# Design review: a minibinder for a Sebaldella monooxygenase

The starting design is an 80-residue minibinder that lays its third helix across an antibiotic biosynthesis monooxygenase from Sebaldella. All structures and binding outcomes here are computed, not measured.

Target: MVVVTAKMFFNQGKLKEAENILKELIEKTNQEDGCIEYKSYLSNSSSDEIVIIEKWESQAHLDAHMKTKHFTELLPKIGEMCSKKTEISVYSPLI

Starting binder: YEEALREFERFLERARSVGAEELARDVQDQIEAFKRGVREIREKYGEEEAREKIRKLTNFYEAVLVLFEARLRYILRQRQ

The predicted pose of the binder on its target:
Amino acid sequence: MVVVTAKMFFNQGKLKEAENILKELIEKTNQEDGCIEYKSYLSNSSSDEIVIIEKWESQAHLDAHMKTKHFTELLPKIGEMCSKKTEISVYSPLI
Amino acid sequence: YEEALREFERFLERARSVGAEELARDVQDQIEAFKRGVREIREKYGEEEAREKIRKLTNFYEAVLVLFEARLRYILRQRQ
């Protein structure tokens, strides 16, 4: 299992505009083979920050996700609404 | 843009040097997609607007490179 956190930082007021694109991304990603979990969370510690927490059955499933149209088309559109680059961390289960 | 592309090319060399051929192919595909995206932006928009859009596109590809770096670490771990 591979776990990914992706922190996104939106320009002030832009998160509301991004919600429909985020909904489409999440919906399509959850239909992918090997997607155990793909959910977005709003930060209560920082303004205009979200994190997407992803759980994939294998590295190969995550690799396939990066080739999908919804990854390659929707993520750059979301990025246009962000103030800085997405902070990505990748994890393996510890226990 | 130029700096991010150089980072991708250096990473491609690392992937090839350790025999990670599927990773290297995927990285090469993303290098070509990055170059194509920049070319399309420059053709479609004026110089000022294109500069901002290229910066945002570069941010996306820098995030993609982080995922490739994690994939390489995974591959090397499996070989131990």
């Amino acid at each position: 299992m591979v776990v990914v956190t992706a922190k996104m930082f939106f320009n002030q007021g832009k998160l509301k505009e991004a919600e429909n694109i985020l909904k489409e991304l999440i919906e399509k990603t959850n239909q992918e083979d090997g997607c155990i979990e793909y959910k977005s969370y709003l930060s209560n510690s920082s303004s205009d920050e979200i994190v997407i927490i992803e759980k994939w059955e294998s590295q190969a499933h995550l690799d396939a996700h990066m080739k999908t149209k919804h990854f390659t088309e929707l993520l750059p559109k979301i990025g246009e609404m962000c103030s800085k680059k997405t902070e990505i961390s990748v994890y393996s289960p510890l226990i | 843009y130029e700096e991010a592309l150089r980072e991708f090319e250096r990473f491609l060399e690392r992937a090839r040097s350790v025999g990670a051929e599927e990773l290297a192919r995927d990285v090469q595909d993303q290098i070509e997609a990055f170059k194509r995206g920049v070319r399309e932006i420059r053709e479609k928009y004026g110089e000022e607007e294109a500069r901002e859009k290229i910066r945002k596109l570069t941010n996306f590809y820098e995030a993609v490179l982080v995922l490739f770096e994690a994939r390489l670490r995974y591959i090397l771990r499996q070989r131990q």

The binder's Phe60, Ala63, Val64, Val66, Leu67, Phe68 and Ala70 cover a nonpolar patch formed by target Met66, Phe71, Leu75, Pro76, Ile88 and Val90. Around it, binder Asp26, Glu62 and Arg71 form salt bridges with target Lys67, Lys85 and Asp63, respectively. Each design is compared with its parent, the best so far, and mutations always refer to the binder.

## Design 1: Lys56Arg, Ala63Leu

With arginine in place of Lys56 and leucine in place of Ala63, the binder is predicted to bind far less tightly. In the parent, Lys56 hydrogen-bonds to the backbone of target Cys82, and Ala63 meets target Ile88. Leucine may be too bulky, but no reliable pose emerges to show it. The parent stays.

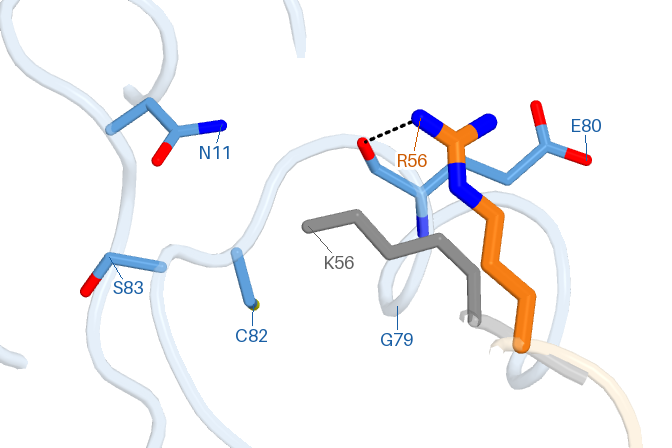
Arginine at 56 near target Glu80 and Cys82, with the old side chain gray, the new orange and target residues blue. In every panel, a dashed line is a polar contact in that particular model; some don't hold up in repeat predictions, and the text doesn't count them.

## Design 2: Asn59Tyr, Ala63Ile

With tyrosine in place of Asn59 and isoleucine in place of Ala63, predicted affinity falls. Tyrosine still touches target Lys85, while isoleucine reaches target Thr86 as well as Ile88. The added contact does not explain the decline, though crowding might. Neither mutation is kept.

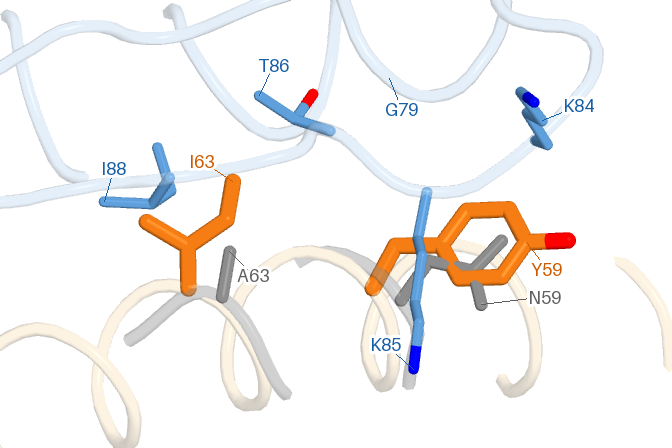
Tyrosine at 59 and isoleucine at 63, with target Lys85, Thr86 and Ile88.

## Design 3: Asn59Asp, Phe60Tyr, Val64Met, Leu67Trp

Given aspartate in place of Asn59, tyrosine for Phe60, methionine for Val64 and tryptophan for Leu67, the target is expected to be bound far worse. Leu67 had nestled among target Met66, Phe71 and Ile88, where larger side chains may not fit. The design cannot be placed reliably and is dropped.

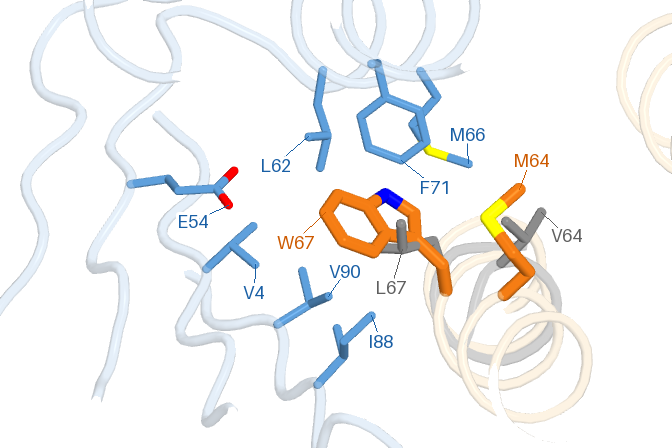
Tryptophan at 67 and methionine at 64, with target Met66, Phe71 and Ile88.

## Design 4: Ala63Trp, Val66Tyr, Arg71His, Tyr74Asn

Tryptophan in place of Ala63, tyrosine for Val66, histidine for Arg71 and asparagine for Tyr74 make a far poorer predicted binder. Its pose is uncertain, but the new rings could crowd target Ile88, and histidine probably cannot sustain the salt bridge to target Asp63. The parent stands.

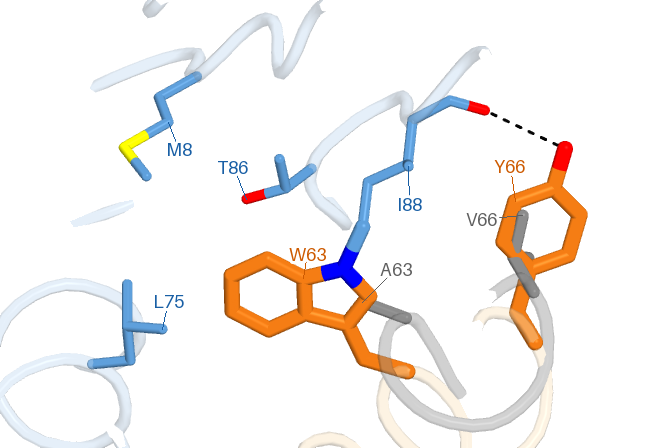
Tryptophan at 63 and tyrosine at 66, with target Thr86 and Ile88.

## Design 5: Glu2Asp, Ala20Asp, Gln30Phe, Tyr74Phe

With aspartate in place of both Glu2 and Ala20, and phenylalanine in place of both Gln30 and Tyr74, the modelled binder holds on more tightly. Only position 74 steadily touches the target, resting against its Gln59 with or without the hydroxyl. Elsewhere, Ala63 gains target Thr86, Glu62 loses its salt bridge, and Arg71 leaves target Gln59. These shifts offer no clear cause. All four mutations carry forward.

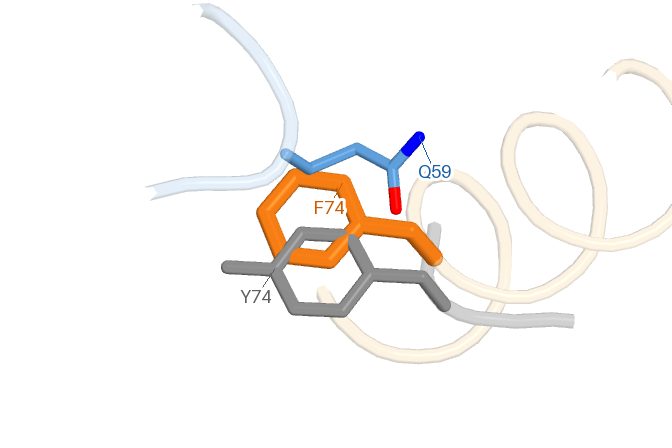
Phenylalanine at 74 beside target Gln59.

## Design 6: Asp26Asn, Asn59Ser, Leu67Glu, Ala70Ser

With asparagine in place of Asp26, serine for both Asn59 and Ala70, and glutamate for Leu67, predicted binding is much weaker. No dependable pose remains. Burying glutamate near target Met66 and Phe71 would likely be costly, and asparagine lacks the charge that paired with target Lys67. Design 5 remains the parent.

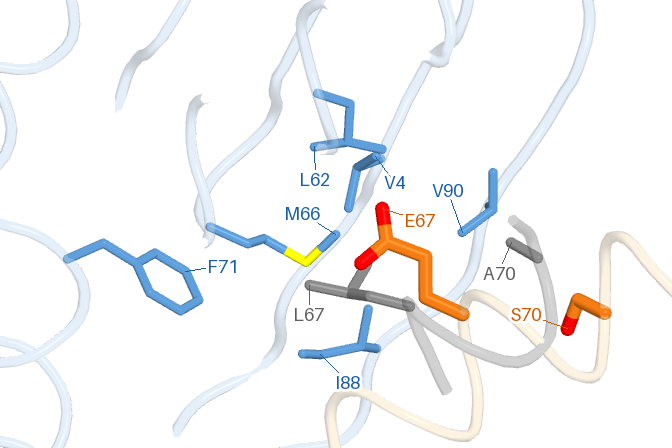
Glutamate at 67 and serine at 70, with target Met66, Phe71 and Val90.

## Design 7: Ala33Arg, Phe60Val

With arginine in place of Ala33 and valine in place of Phe60, computed affinity rises. The long arginine reaches from helix 2 to target Thr72, where alanine made no lasting contact. Valine retains target Leu75 and Pro76, and binder Leu57 now also meets that proline, perhaps because a smaller neighbour lets it approach. Either mutation could be responsible, and both enter the new parent.

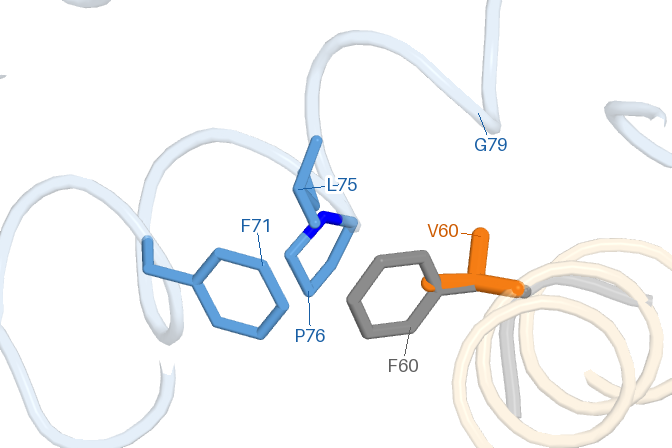
Valine at 60 with target Leu75 and Pro76.

## Design 8: Val60Phe, Ala63Ser

Given phenylalanine in place of Val60 and serine in place of Ala63, the target is predicted to be bound less well. Both positions keep their partners, but Leu57 loses target Pro76, consistent with the ring holding it away. The parent is retained.

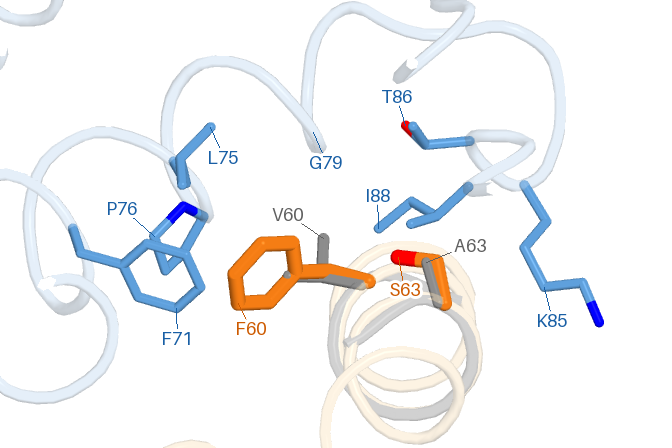
Serine at 63 and phenylalanine at 60, with target Pro76, Thr86 and Ile88.

## Design 9: Arg14Leu, Ile75Val

Leucine in place of Arg14 and valine in place of Ile75 give a poorer predicted binder. Neither position has a lasting target contact before or after, so the interface leaves this unexplained. Both mutations are dropped.

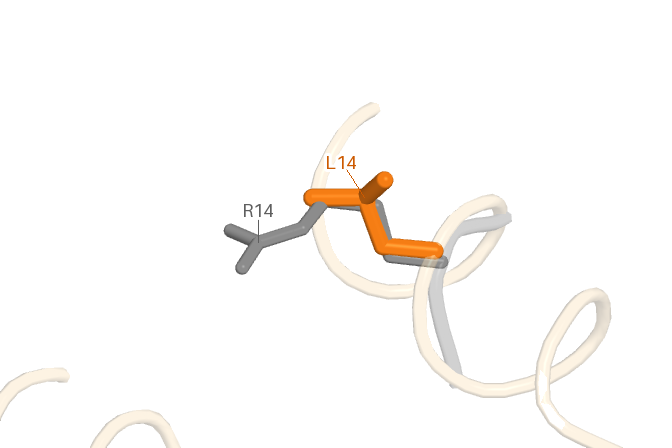
Leucine at 14, with no target residue near enough to draw.

## Design 10: Lys53Phe, Leu57Phe, Arg71Ile, Phe74His

With phenylalanine in place of both Lys53 and Leu57, isoleucine for Arg71 and histidine for Phe74, the binder is expected to hold on far more loosely. Its placement becomes uncertain, plausibly because the charges that paired with target Glu80 and Asp63 are gone. Design 7 remains the parent.

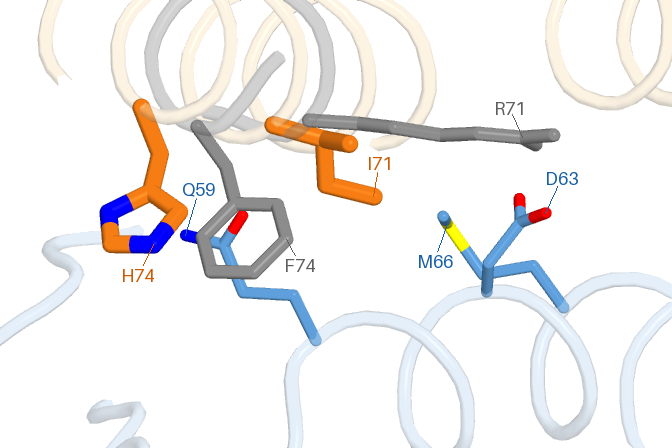
Isoleucine at 71 and histidine at 74, with target Gln59 and Asp63.

## Design 11: Arg33Ala, Val60Phe, Ala63Ser, Phe74Tyr

With alanine in place of Arg33, phenylalanine for Val60, serine for Ala63 and tyrosine for Phe74, the modelled binder binds less tightly. Serine trades packing against target Lys85, Thr86 and Ile88 for a hydrogen bond to the Thr86 backbone. That apparently fails to compensate as position 33 loses target Thr72 and Leu57 loses target Pro76. Nothing carries forward.

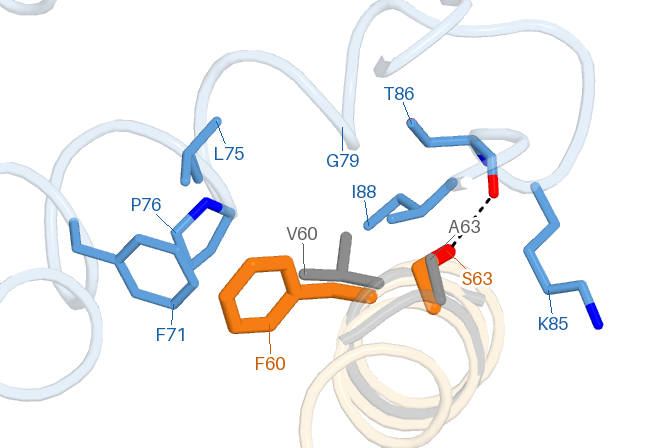
Serine at 63 and phenylalanine at 60, with target Leu75, Pro76 and Thr86.

## Design 12: Lys56His, Glu62Leu, Val64Tyr, Arg71Tyr

With histidine in place of Lys56, leucine for Glu62, and tyrosine for both Val64 and Arg71, predicted affinity falls sharply. No trustworthy pose emerges. Possible causes include crowding at target Phe71 and losing bonds to target Asp63 and the backbone of its Glu80 and Cys82. The parent stays.

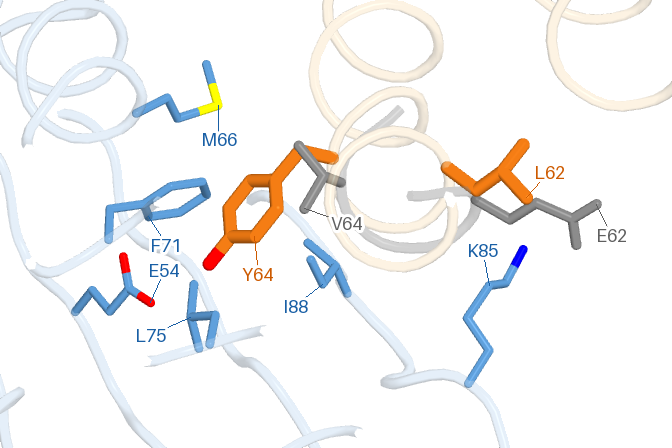
Tyrosine at 64 and leucine at 62, with target Phe71 and Lys85.

## Design 13: Glu52Arg, Phe68Tyr

Given arginine in place of Glu52 and tyrosine in place of Phe68, the target is expected to be bound about as well as before. Arginine finds no steady partner, and tyrosine preserves the ring contact with target Met66. Binder Glu22 loses a salt bridge to target Lys67 without evident net cost. Neither mutation is adopted.

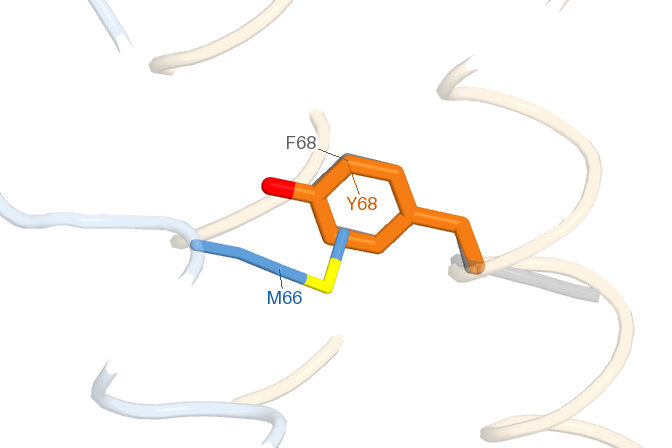
Tyrosine at 68 beside target Met66.

## Design 14: Arg33Ala, Ala63Asp, Phe68Leu, Phe74Tyr

Alanine in place of Arg33, aspartate for Ala63, leucine for Phe68 and tyrosine for Phe74 yield a much poorer predicted binder. Aspartate hydrogen-bonds to target Thr86, and Glu62 regains its salt bridge. However, the new leucine only grazes target Met66, Leu67 loses target Val4 and Phe71, and position 33 releases target Thr72. Polar gains seem a poor exchange for this packing, and the design is dropped.

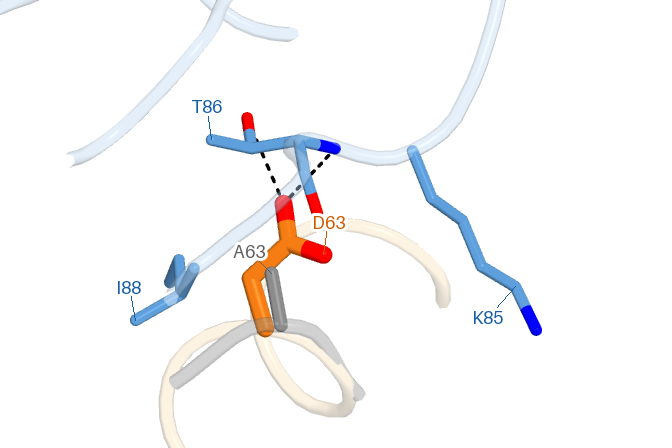
Aspartate at 63 with target Lys85, Thr86 and Ile88.

## Design 15: Asn59Phe, Phe68Met, Ala70Lys, Arg71Asp

With phenylalanine in place of Asn59, methionine for Phe68, lysine for Ala70 and aspartate for Arg71, the computed hold is far looser. The pose is unresolved, but aspartate could repel target Asp63, and lysine would bring charge and bulk against target Val90. The parent stands.

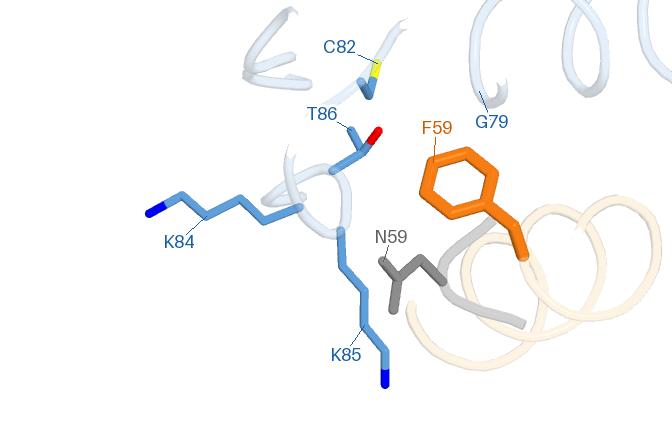
Phenylalanine at 59 with target Lys84 and Lys85.

## Design 16: Glu52Arg, Gln78Glu

With arginine in place of Glu52 and glutamate in place of Gln78, the binder is predicted to bind about as tightly. Position 78 stays off the interface. Arginine gains a salt bridge to target Glu80, perhaps redundant because binder Lys53 already pairs with it. Neither mutation is kept.

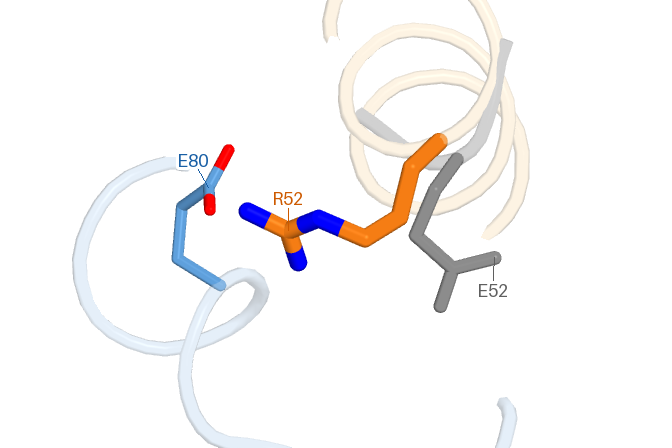
Arginine at 52 beside target Glu80.

## What this target wants

Design 7 is the best overall, predicted to bind far better than the start. It carries Asp2, Asp20, Phe30, Arg33, Val60 and Phe74.

Final binder: YDEALREFERFLERARSVGDEELARDVQDFIERFKRGVREIREKYGEEEAREKIRKLTNVYEAVLVLFEARLRFILRQRQ

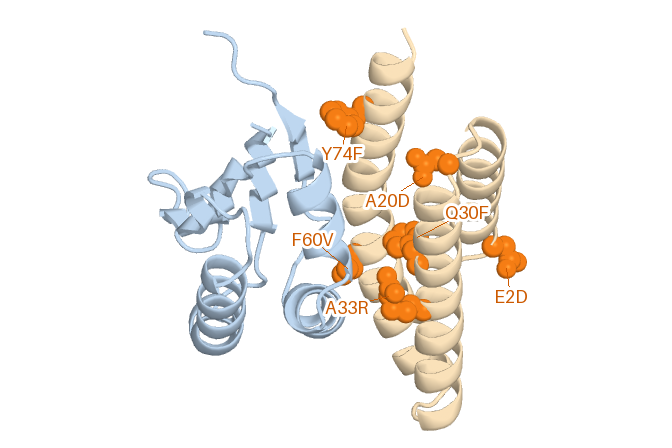
The final complex, with the target pale blue, the binder pale orange and side chains changed from the start as orange spheres.

The predictions favor a compact nonpolar face on helix 3: Leu57 and Val60 against target Pro76, Ala63 and Val66 against target Ile88, Val64 and Leu67 against target Phe71, and Ala70 against target Val90. Aromatic rings suit binder positions 68 and 74. Around that face, they favor Arg33 reaching target Thr72, Lys53 and Lys56 by target Glu80, Asn59 by target Lys85, Asp26 paired with target Lys67, and Arg71 paired with target Asp63.

They disfavor bulk or polarity at binder positions 63 and 70, larger residues at 64, tryptophan or charge at 67, and replacing Arg71. Because mutations always come in groups, each preference is an inference, but preserving close packing appears more valuable than adding hydrogen bonds or salt bridges.